# Fitting an antibody Fv to a charged helical site on a Tupanvirus protein

How do you cover a helical surface where glutamates, arginine and lysine crowd around a tyrosine and a methionine? Burying a charge without a partner is costly, while the nonpolar groups in between need close packing. That was the problem posed by this site on a putative orfan protein from Tupanvirus.

Target sequence: MSNEACEMTEYYLRKIPSEKNKCSDIKKALELCNSNGLSHCELIKKDFDFCTANVKRMEEVLTESKIKCNLYNRLSR

Starting Fv: VH: QVQLVQSGAEVKKPGSSVKVSCKASGYTFTRSPMNWVRQAPGQGLEWMGEIFPRFGDIYYNEKFKAKATITADKSTSTAYMELSSLRSEDTAVYYCARLRLSPGSYLDYWGQGTTVTVSS VL: DIQMTQSPSSLSASVGDRVTITCRASQDITNKLNWYQQKPGKAPKLLIYYANKLQSGVPSRFSGSGSGTDFTFTISSLQPEDIATYFCQQSYEKALTFGGGTKVEIK

This is the structural model for those sequences.
């Protein structure tokens, strides 16, 4: 039987790279907006900041779930 | 025993839509993502998208993002995929498959497949 | 997306022969490579997960090896019931991708 922490570890390991790619795309859009002097760049900046904060939160959850998964595997061996 | 039972074959006209169902049993539906994979006649396998019923997260292959709508009903342990604006190139077998998350990520159980034929 | 290049696209072998199929990823995917068997008219079936781990109930004549970008699938002694198409598939990232498949036939 698998532990929920181990399942969550695998889920976030696969999810985080996809979310980082989204953030990279938003960053490119922000850079293009700023270089063209457009008036709506602050909205793109907000989207970028939200994206990176969400990735950081996911990385924190991943770190915690790895610890729990490793403990579960050691105890259930 | 894990079982994924899909709805029956469909013959559809171009421009119409179809909704394929995949009823899961033998496991906790919300603990594993459900995936959809298509296979056109004589072709290989293409991943279409995934829904994780626990969180409601849905991810699409960009190729199919405008074509497919993936949903799930937790109360009936059933996943759905609706295909819109059907064209002849949408003729394929459509599989649902469960993604196991431990001890690794792989598609361990597959539905029997639903053949969708689009012809005038 | 991660491209999976599978070879050969088809092969023909005798019962008892050793069969080898290769799969190459366009980037390092660690060991996150799975192998599936698909018999005519049937859904695919998982044989091997994470490069070399045999799924429960799968005969031991099936094996896999490799890591990084280069992976190998082996049938040590081909049996008549092994006539099928075999697919590799990466699960390193969310967007799953499959190799083009290898059709195995008996001479």
């Amino acid at each position: 039987m698998s532990n929920e922490a181990c399942e969550m570890t695998e889920y976030y390991l696969r999810k985080i790279p996809s979310e980082k790619n989204k953030c990279s795309d938003i960053k490119k859009a922000l850079e293009l907006c700023n270089s063209n002097g457009l008036s709506h760049c602050e909205l793109i900046k907000k989207d970028f900041d939200f994206c990176t904060a969400n990735v950081k939160r996911m990385e924190e959850v991943l770190t915690e779930s790895k610890i729990k998964c490793n403990l579960y595997n050691r105890l259930s061996r | 025993q894990v079982q994924l039972v899909q709805s029956g074959a469909e013959v559809k006209k171009p421009g119409s839509s179809v909704k394929v169902s995949c009823k899961a049993s033998g496991y906790t539906f919300t603990r594993s993502p459900m995936n959809w994979v298509r296979q056109a006649p004589g072709q290989g396998l293409e991943w279409m998208g995934e829904i994780f019923p626990r969180f409601g997260d849905i991810y699409y292959n960009e190729k199919f993002k405008a074509k497919a709508t993936i949903t799930a009903d937790k109360s009936t342990s059933t996943a759905y995929m609706e295909l819109s604006s059907l064209r002849s190139e949408d003729t394929a077998v459509y599989y649902c498959a469960r993604l196991r998350l431990s001890p690794g990520s792989y598609l361990d159980y597959w539905g029997q497949g639903t053949t969708v034929t689009v012809s005038s | 997306d991660i491209q999976m290049t599978q070879s050969p696209s088809s092969l023909s072998a005798s019962v008892g022969d050793r069969v080898t199929i290769t799969c190459r990823a366009s980037q390092d995917i660690t060991n996150k490579l799975n192998w599936y068997q698909q018999k005519p008219g049937k859904a695919p079936k998982l044989l091997i997960y994470y490069a070399n781990k045999l799924q429960s109930g799968v005969p031991s004549r099936f094996s896999g090896s490799g890591s990084g970008t280069d992976f190998t699938f082996t049938i040590s002694s081909l049996q008549p019931e092994d006539i099928a198409t075999y697919f590799c598939q990466q699960s390193y990232e969310k967007a799953l991708t499959f190799g083009g498949g290898t059709k195995v036939e008996i001479k």

All structures and binding effects here were computed, so experiments might show something different. HC and LC mark the binder's heavy and light chains, numbered sequentially along each chain rather than by an antibody scheme.

At the start, HC R31, E50 and D57 formed salt bridges with target E7, R14 and K15, respectively, while HC F52, F55 and L101 gathered around target Y11. A script chose the swaps, applying each to the best design so far.

## Step 1: HC S102Y

HC S102Y, in CDR-H3, gave a better predicted binder and was kept. The serine had only grazed target S2, C6 and E7. Tyrosine lay against target N3, C6 and E7 and hydrogen-bonded to N73. Its larger side chain probably filled space that serine could not, outweighing the loss of packing between HC S105 and target E10.

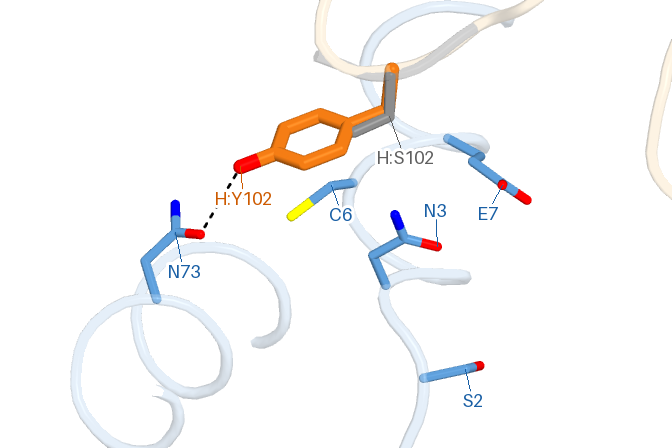
HC S102Y near target N3, C6, E7 and N73, with the old side chain gray, the new one orange and target residues blue. In every panel, a dashed line is a polar contact in that particular model; the text counts only contacts that most of the models share.

## Step 2: HC L101R

The predicted effect of HC L101R was strongly negative, so leucine stayed. This CDR-H3 residue had rested on target E7 and Y11, whereas arginine could not be placed reliably. A nearby glutamate can make a positive charge look attractive, but this spot seemed to need compact, nonpolar packing.

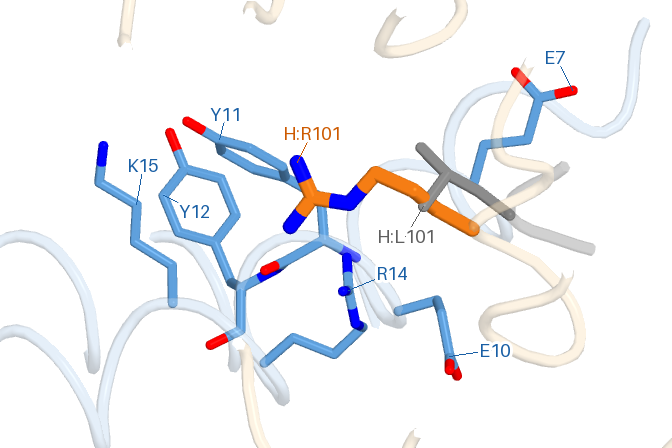
HC L101R, laid onto the earlier design's pose, with target E7, E10, Y11 and R14.

## Step 3: HC R31H

HC R31H, in CDR-H1, came out far behind in the prediction and was dropped. Arginine had supplied a hydrogen bond to target N3 and a salt bridge to E7, while the histidine's placement was uncertain. Shorter and mostly neutral at physiological pH, histidine was probably unable to replace that charge pair.

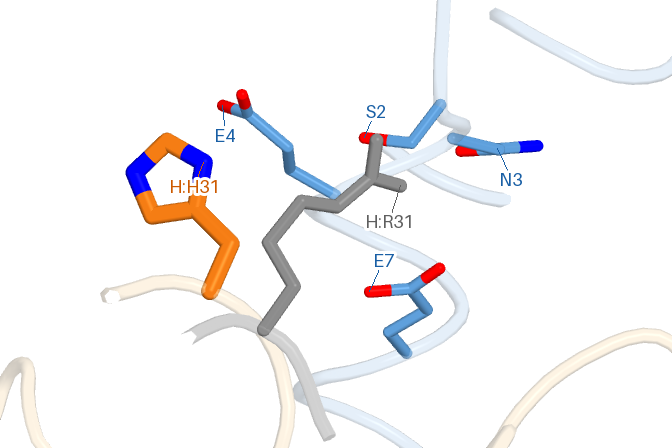
HC R31H beside target S2, N3, E4 and E7.

## Step 4: LC Y50H

LC Y50H left the prediction about level and was not adopted. The CDR-L2 tyrosine had hydrogen-bonded to target E10, and histidine made no consistent contact with the target. That bond apparently contributed little at this stage, as can happen when water is a good alternative partner.

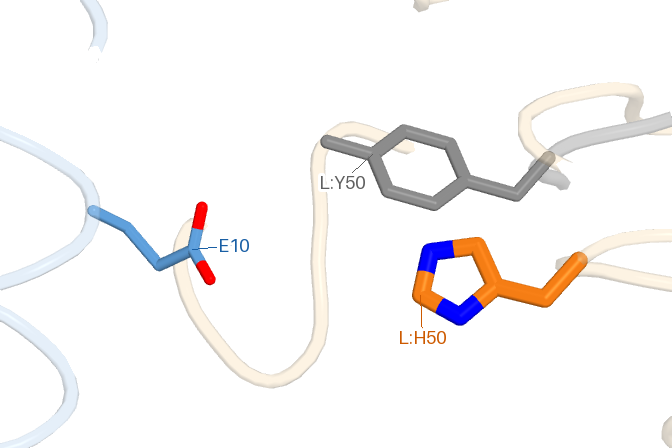
LC Y50H beside target E10.

## Step 5: HC Y102L

HC Y102L made a much poorer predicted binder, and the tyrosine was retained. In place of packing against target N3, C6 and E7 and a hydrogen bond to N73, leucine had no well-defined pose. Together with the serine result, this suggested that hydrophobicity alone was insufficient. Tyrosine's flat ring, its hydroxyl or both may have mattered.

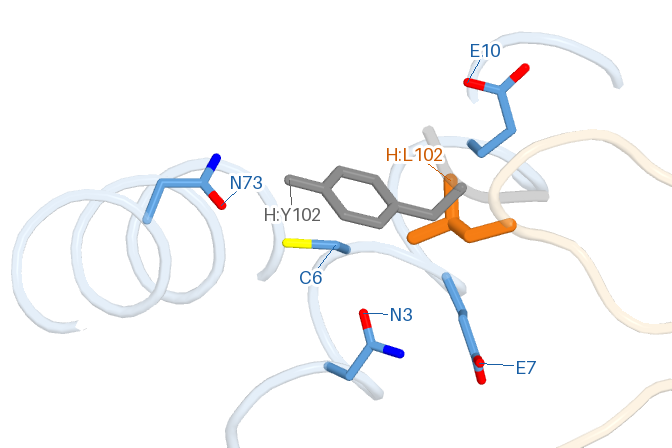
HC Y102L among target N3, C6, E7, E10 and N73.

## Step 6: LC E93L

With LC E93L, in CDR-L3, the design ranked better, and the swap was carried forward. Glutamate had made only marginal contact with target R14. Leucine packed against target P17 and made a backbone hydrogen bond to R14. Next door, LC K94 gained packing on target S18, although HC Y59 lost a hydrogen bond to target E19. Proline's nonpolar ring likely suited leucine better than a carboxylate, helping the loop settle against the helix.

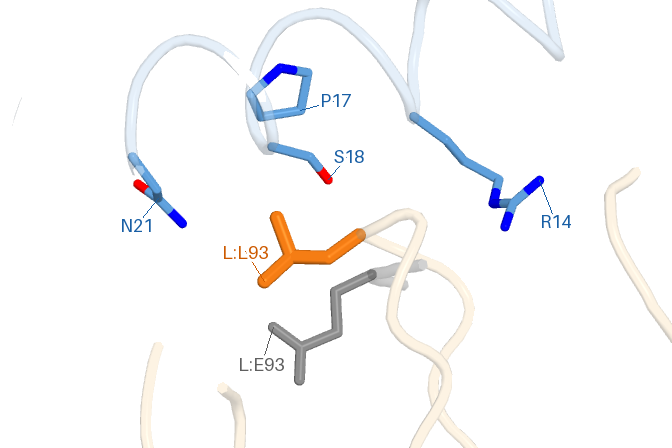
LC E93L with target R14, P17, S18 and N21.

## Step 7: HC F52Y

The predicted effect of HC F52Y, in CDR-H2, was roughly neutral, so phenylalanine remained. Both rings lay against target M8 and Y11. The added hydroxyl picked up no hydrogen bond to the target, which fit with its being tolerated but unhelpful.

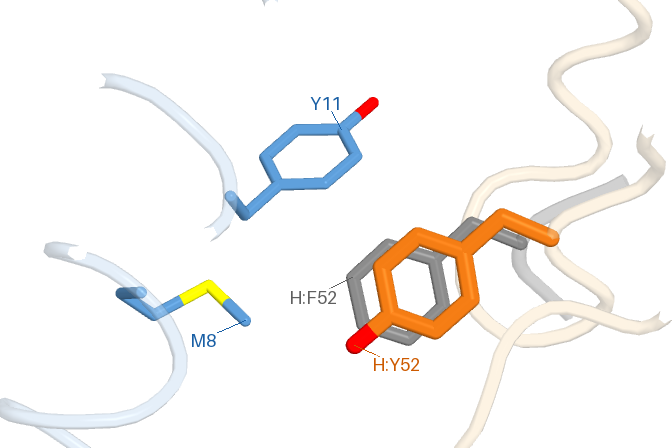
HC F52Y next to target M8 and Y11.

## Step 8: LC L93F

LC L93F ranked worse than the best design so far and was discarded. Phenylalanine still covered target P17 and also reached N21, but the backbone hydrogen bond to target R14 disappeared. The bulkier ring may have shifted the loop, costing more than the extra contact returned.

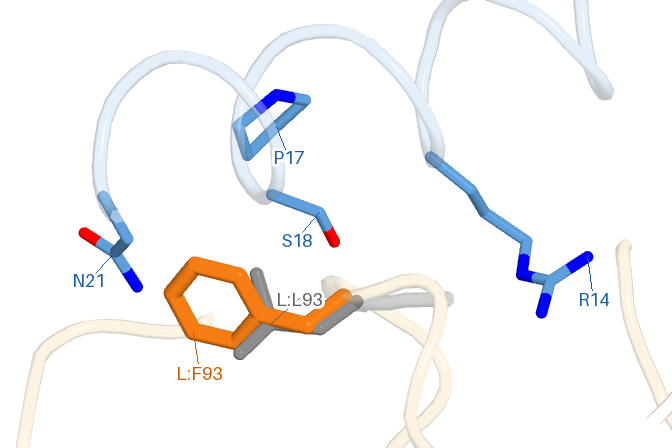
LC L93F near target R14, P17, S18 and N21.

## Step 9: HC G104N

HC G104N came out behind in the prediction, leaving glycine in CDR-H3. Both residues merely brushed target E10. Around that glutamate, LC K32 gained a salt bridge and LC Y50 lost its packing. This trade did not clearly explain the result, though the loop may have depended on glycine's backbone freedom.

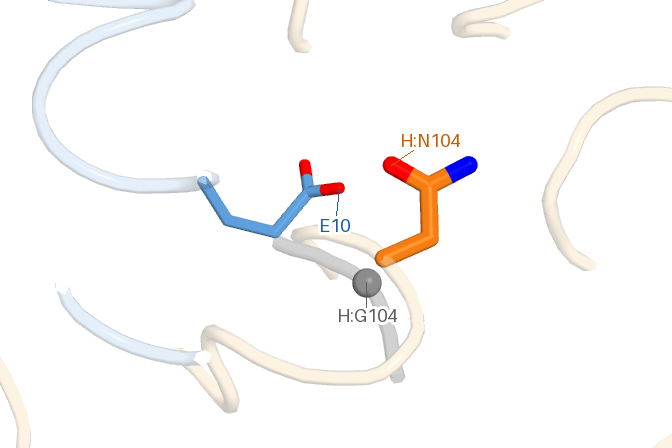
HC G104N beside target E10.

## Step 10: LC K94R

LC K94R, in CDR-L3, was a poorer predicted binder and was not kept. Lysine had packed along target Y11, R14, K15 and S18, with backbone hydrogen bonds to R14 and S18, despite sitting near R14's positive charge. Arginine retained that unfavorable pairing and packed only against R14.

Other packing was lost too: HC L101 on target Y11, LC Y50 on target E10 and LC L93 on target P17, although HC L101 picked up target E10. The broad guanidinium group seemed to unsettle the fit even with the net charge unchanged.

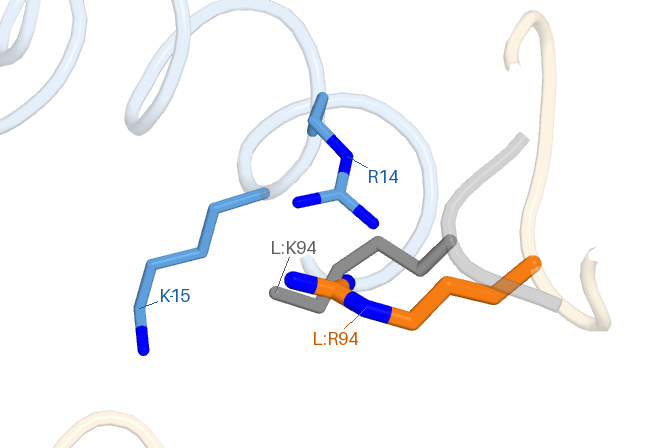
LC K94R with target R14 and K15, the old binder laid onto the new pose.

## Step 11: LC S91E

LC S91E had a large negative predicted effect, so serine stayed. That small CDR-L3 residue had scarcely reached target R14, whereas glutamate put a negative charge close to target E10. Repulsion plausibly drove the losses that came with it: packing of LC Y50 on target E10 and LC L93 on target P17, and the backbone hydrogen bond from LC K94 to target R14. New contacts from HC Y59 to target E19, and from HC Y102 and LC K32 to target E10, did not compensate.

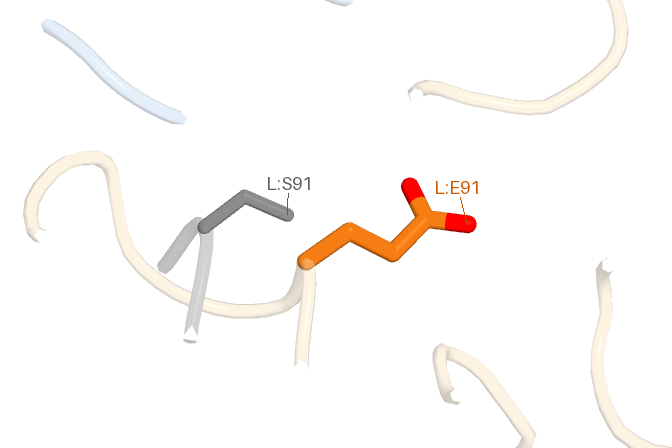
LC S91E, with no target residue close enough to be drawn.

## Step 12: LC K94V

LC K94V came out ahead in the prediction and joined the best design so far. Valine preserved the backbone hydrogen bonds and packing at target R14 and S18, while giving up lysine's contacts with target Y11 and K15. HC L99 also gained packing on target R14. Lysine and arginine had both placed a positive charge beside that target arginine, so relief of repulsion was a likely reason for the gain.

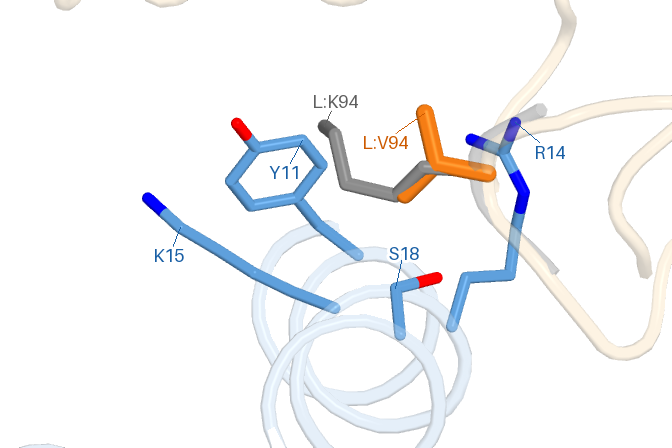
LC K94V among target Y11, R14, K15 and S18.

## Step 13: LC K32Y

The design ranked far worse with LC K32Y, in CDR-L1, and the swap was rejected. Lysine's salt bridge to target E10 gave way to a hydrogen bond and packing from tyrosine. HC Y102 and G104 also gained contacts with that glutamate, but LC Y50 lost its hold on it, and LC Y92 came off target P17. Neutral contacts were apparently a poor substitute for a countercharge, and the new ring may have displaced its neighbors.

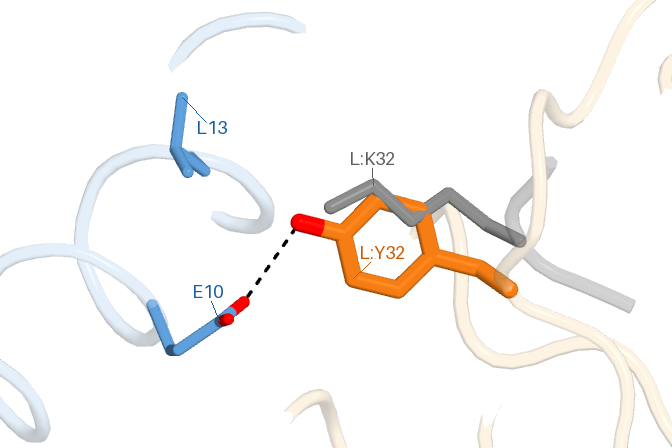
LC K32Y near target E10 and L13.

## Step 14: LC Y92W

LC Y92W ranked about the same, and tyrosine stayed at this CDR-L3 position. Either aromatic side chain leaned on target P17. The larger indole found no additional partner, suggesting that tyrosine already covered the useful surface.

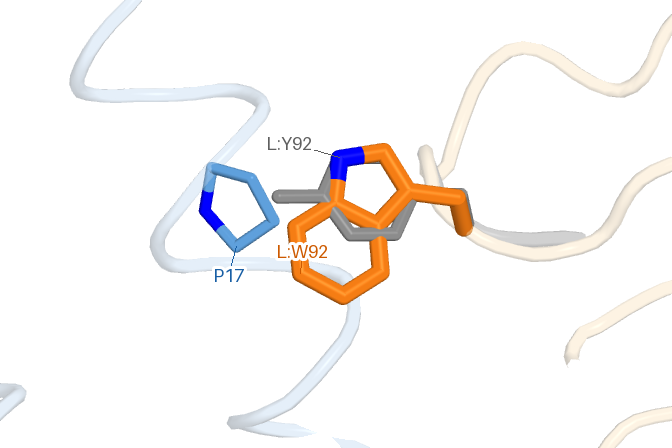
LC Y92W next to target P17.

## Step 15: HC G104K

For HC G104K the predicted effect was negative, and glycine was kept. Glycine had lightly touched target E10, yet lysine formed no lasting target contact despite its complementary charge. LC Y50 lost its hydrogen bond and packing with target E10, and LC L93 lost its backbone bond to target R14. Since asparagine had also fallen behind, this position probably had little tolerance for a sizable side chain.

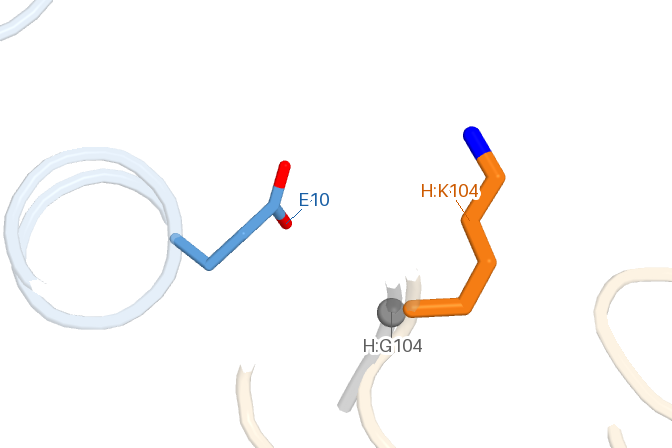
HC G104K beside target E10.

## The resulting Fv: HC S102Y, LC E93L and LC K94V

The best design overall carried these three swaps and was a far better predicted binder than the start. Confidence in its modelled interface was moderate.

Final Fv: VH: QVQLVQSGAEVKKPGSSVKVSCKASGYTFTRSPMNWVRQAPGQGLEWMGEIFPRFGDIYYNEKFKAKATITADKSTSTAYMELSSLRSEDTAVYYCARLRLYPGSYLDYWGQGTTVTVSS VL: DIQMTQSPSSLSASVGDRVTITCRASQDITNKLNWYQQKPGKAPKLLIYYANKLQSGVPSRFSGSGSGTDFTFTISSLQPEDIATYFCQQSYLVALTFGGGTKVEIK

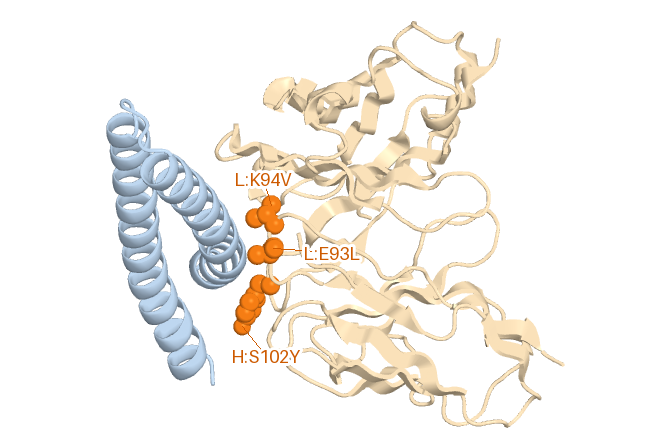
The whole final complex, with the target pale blue, the binder pale orange and the side chains from HC S102Y, LC E93L and LC K94V as orange spheres.

## What this target wants from a binder

The predictions favored positive partners for the target's glutamates: HC R31 for target E7 and LC K32 for target E10. HC E50 and D57 still paired with target R14 and K15, though neither was tested by a swap.

For packing, they favored leucine at HC 101 against target E7 and Y11, and tyrosine at HC 102 against target C6 and E7. That tyrosine's hydrogen bond to target N73 was absent from the final model, so its ring may have mattered more. Aromatics at HC 52 and 55 covered the target's M8 and Y11 patch. In CDR-L3, modest nonpolar side chains at LC 93 and 94 did best, fitting against target R14, P17 and S18 with backbone hydrogen bonds intact.

Exchanging rings at HC 52, LC 50 or LC 92 made little difference. The predictions argued against like charges beside target E10 or R14, arginine at HC 101, a bulky ring at LC 93, and larger residues in place of glycine at HC 104.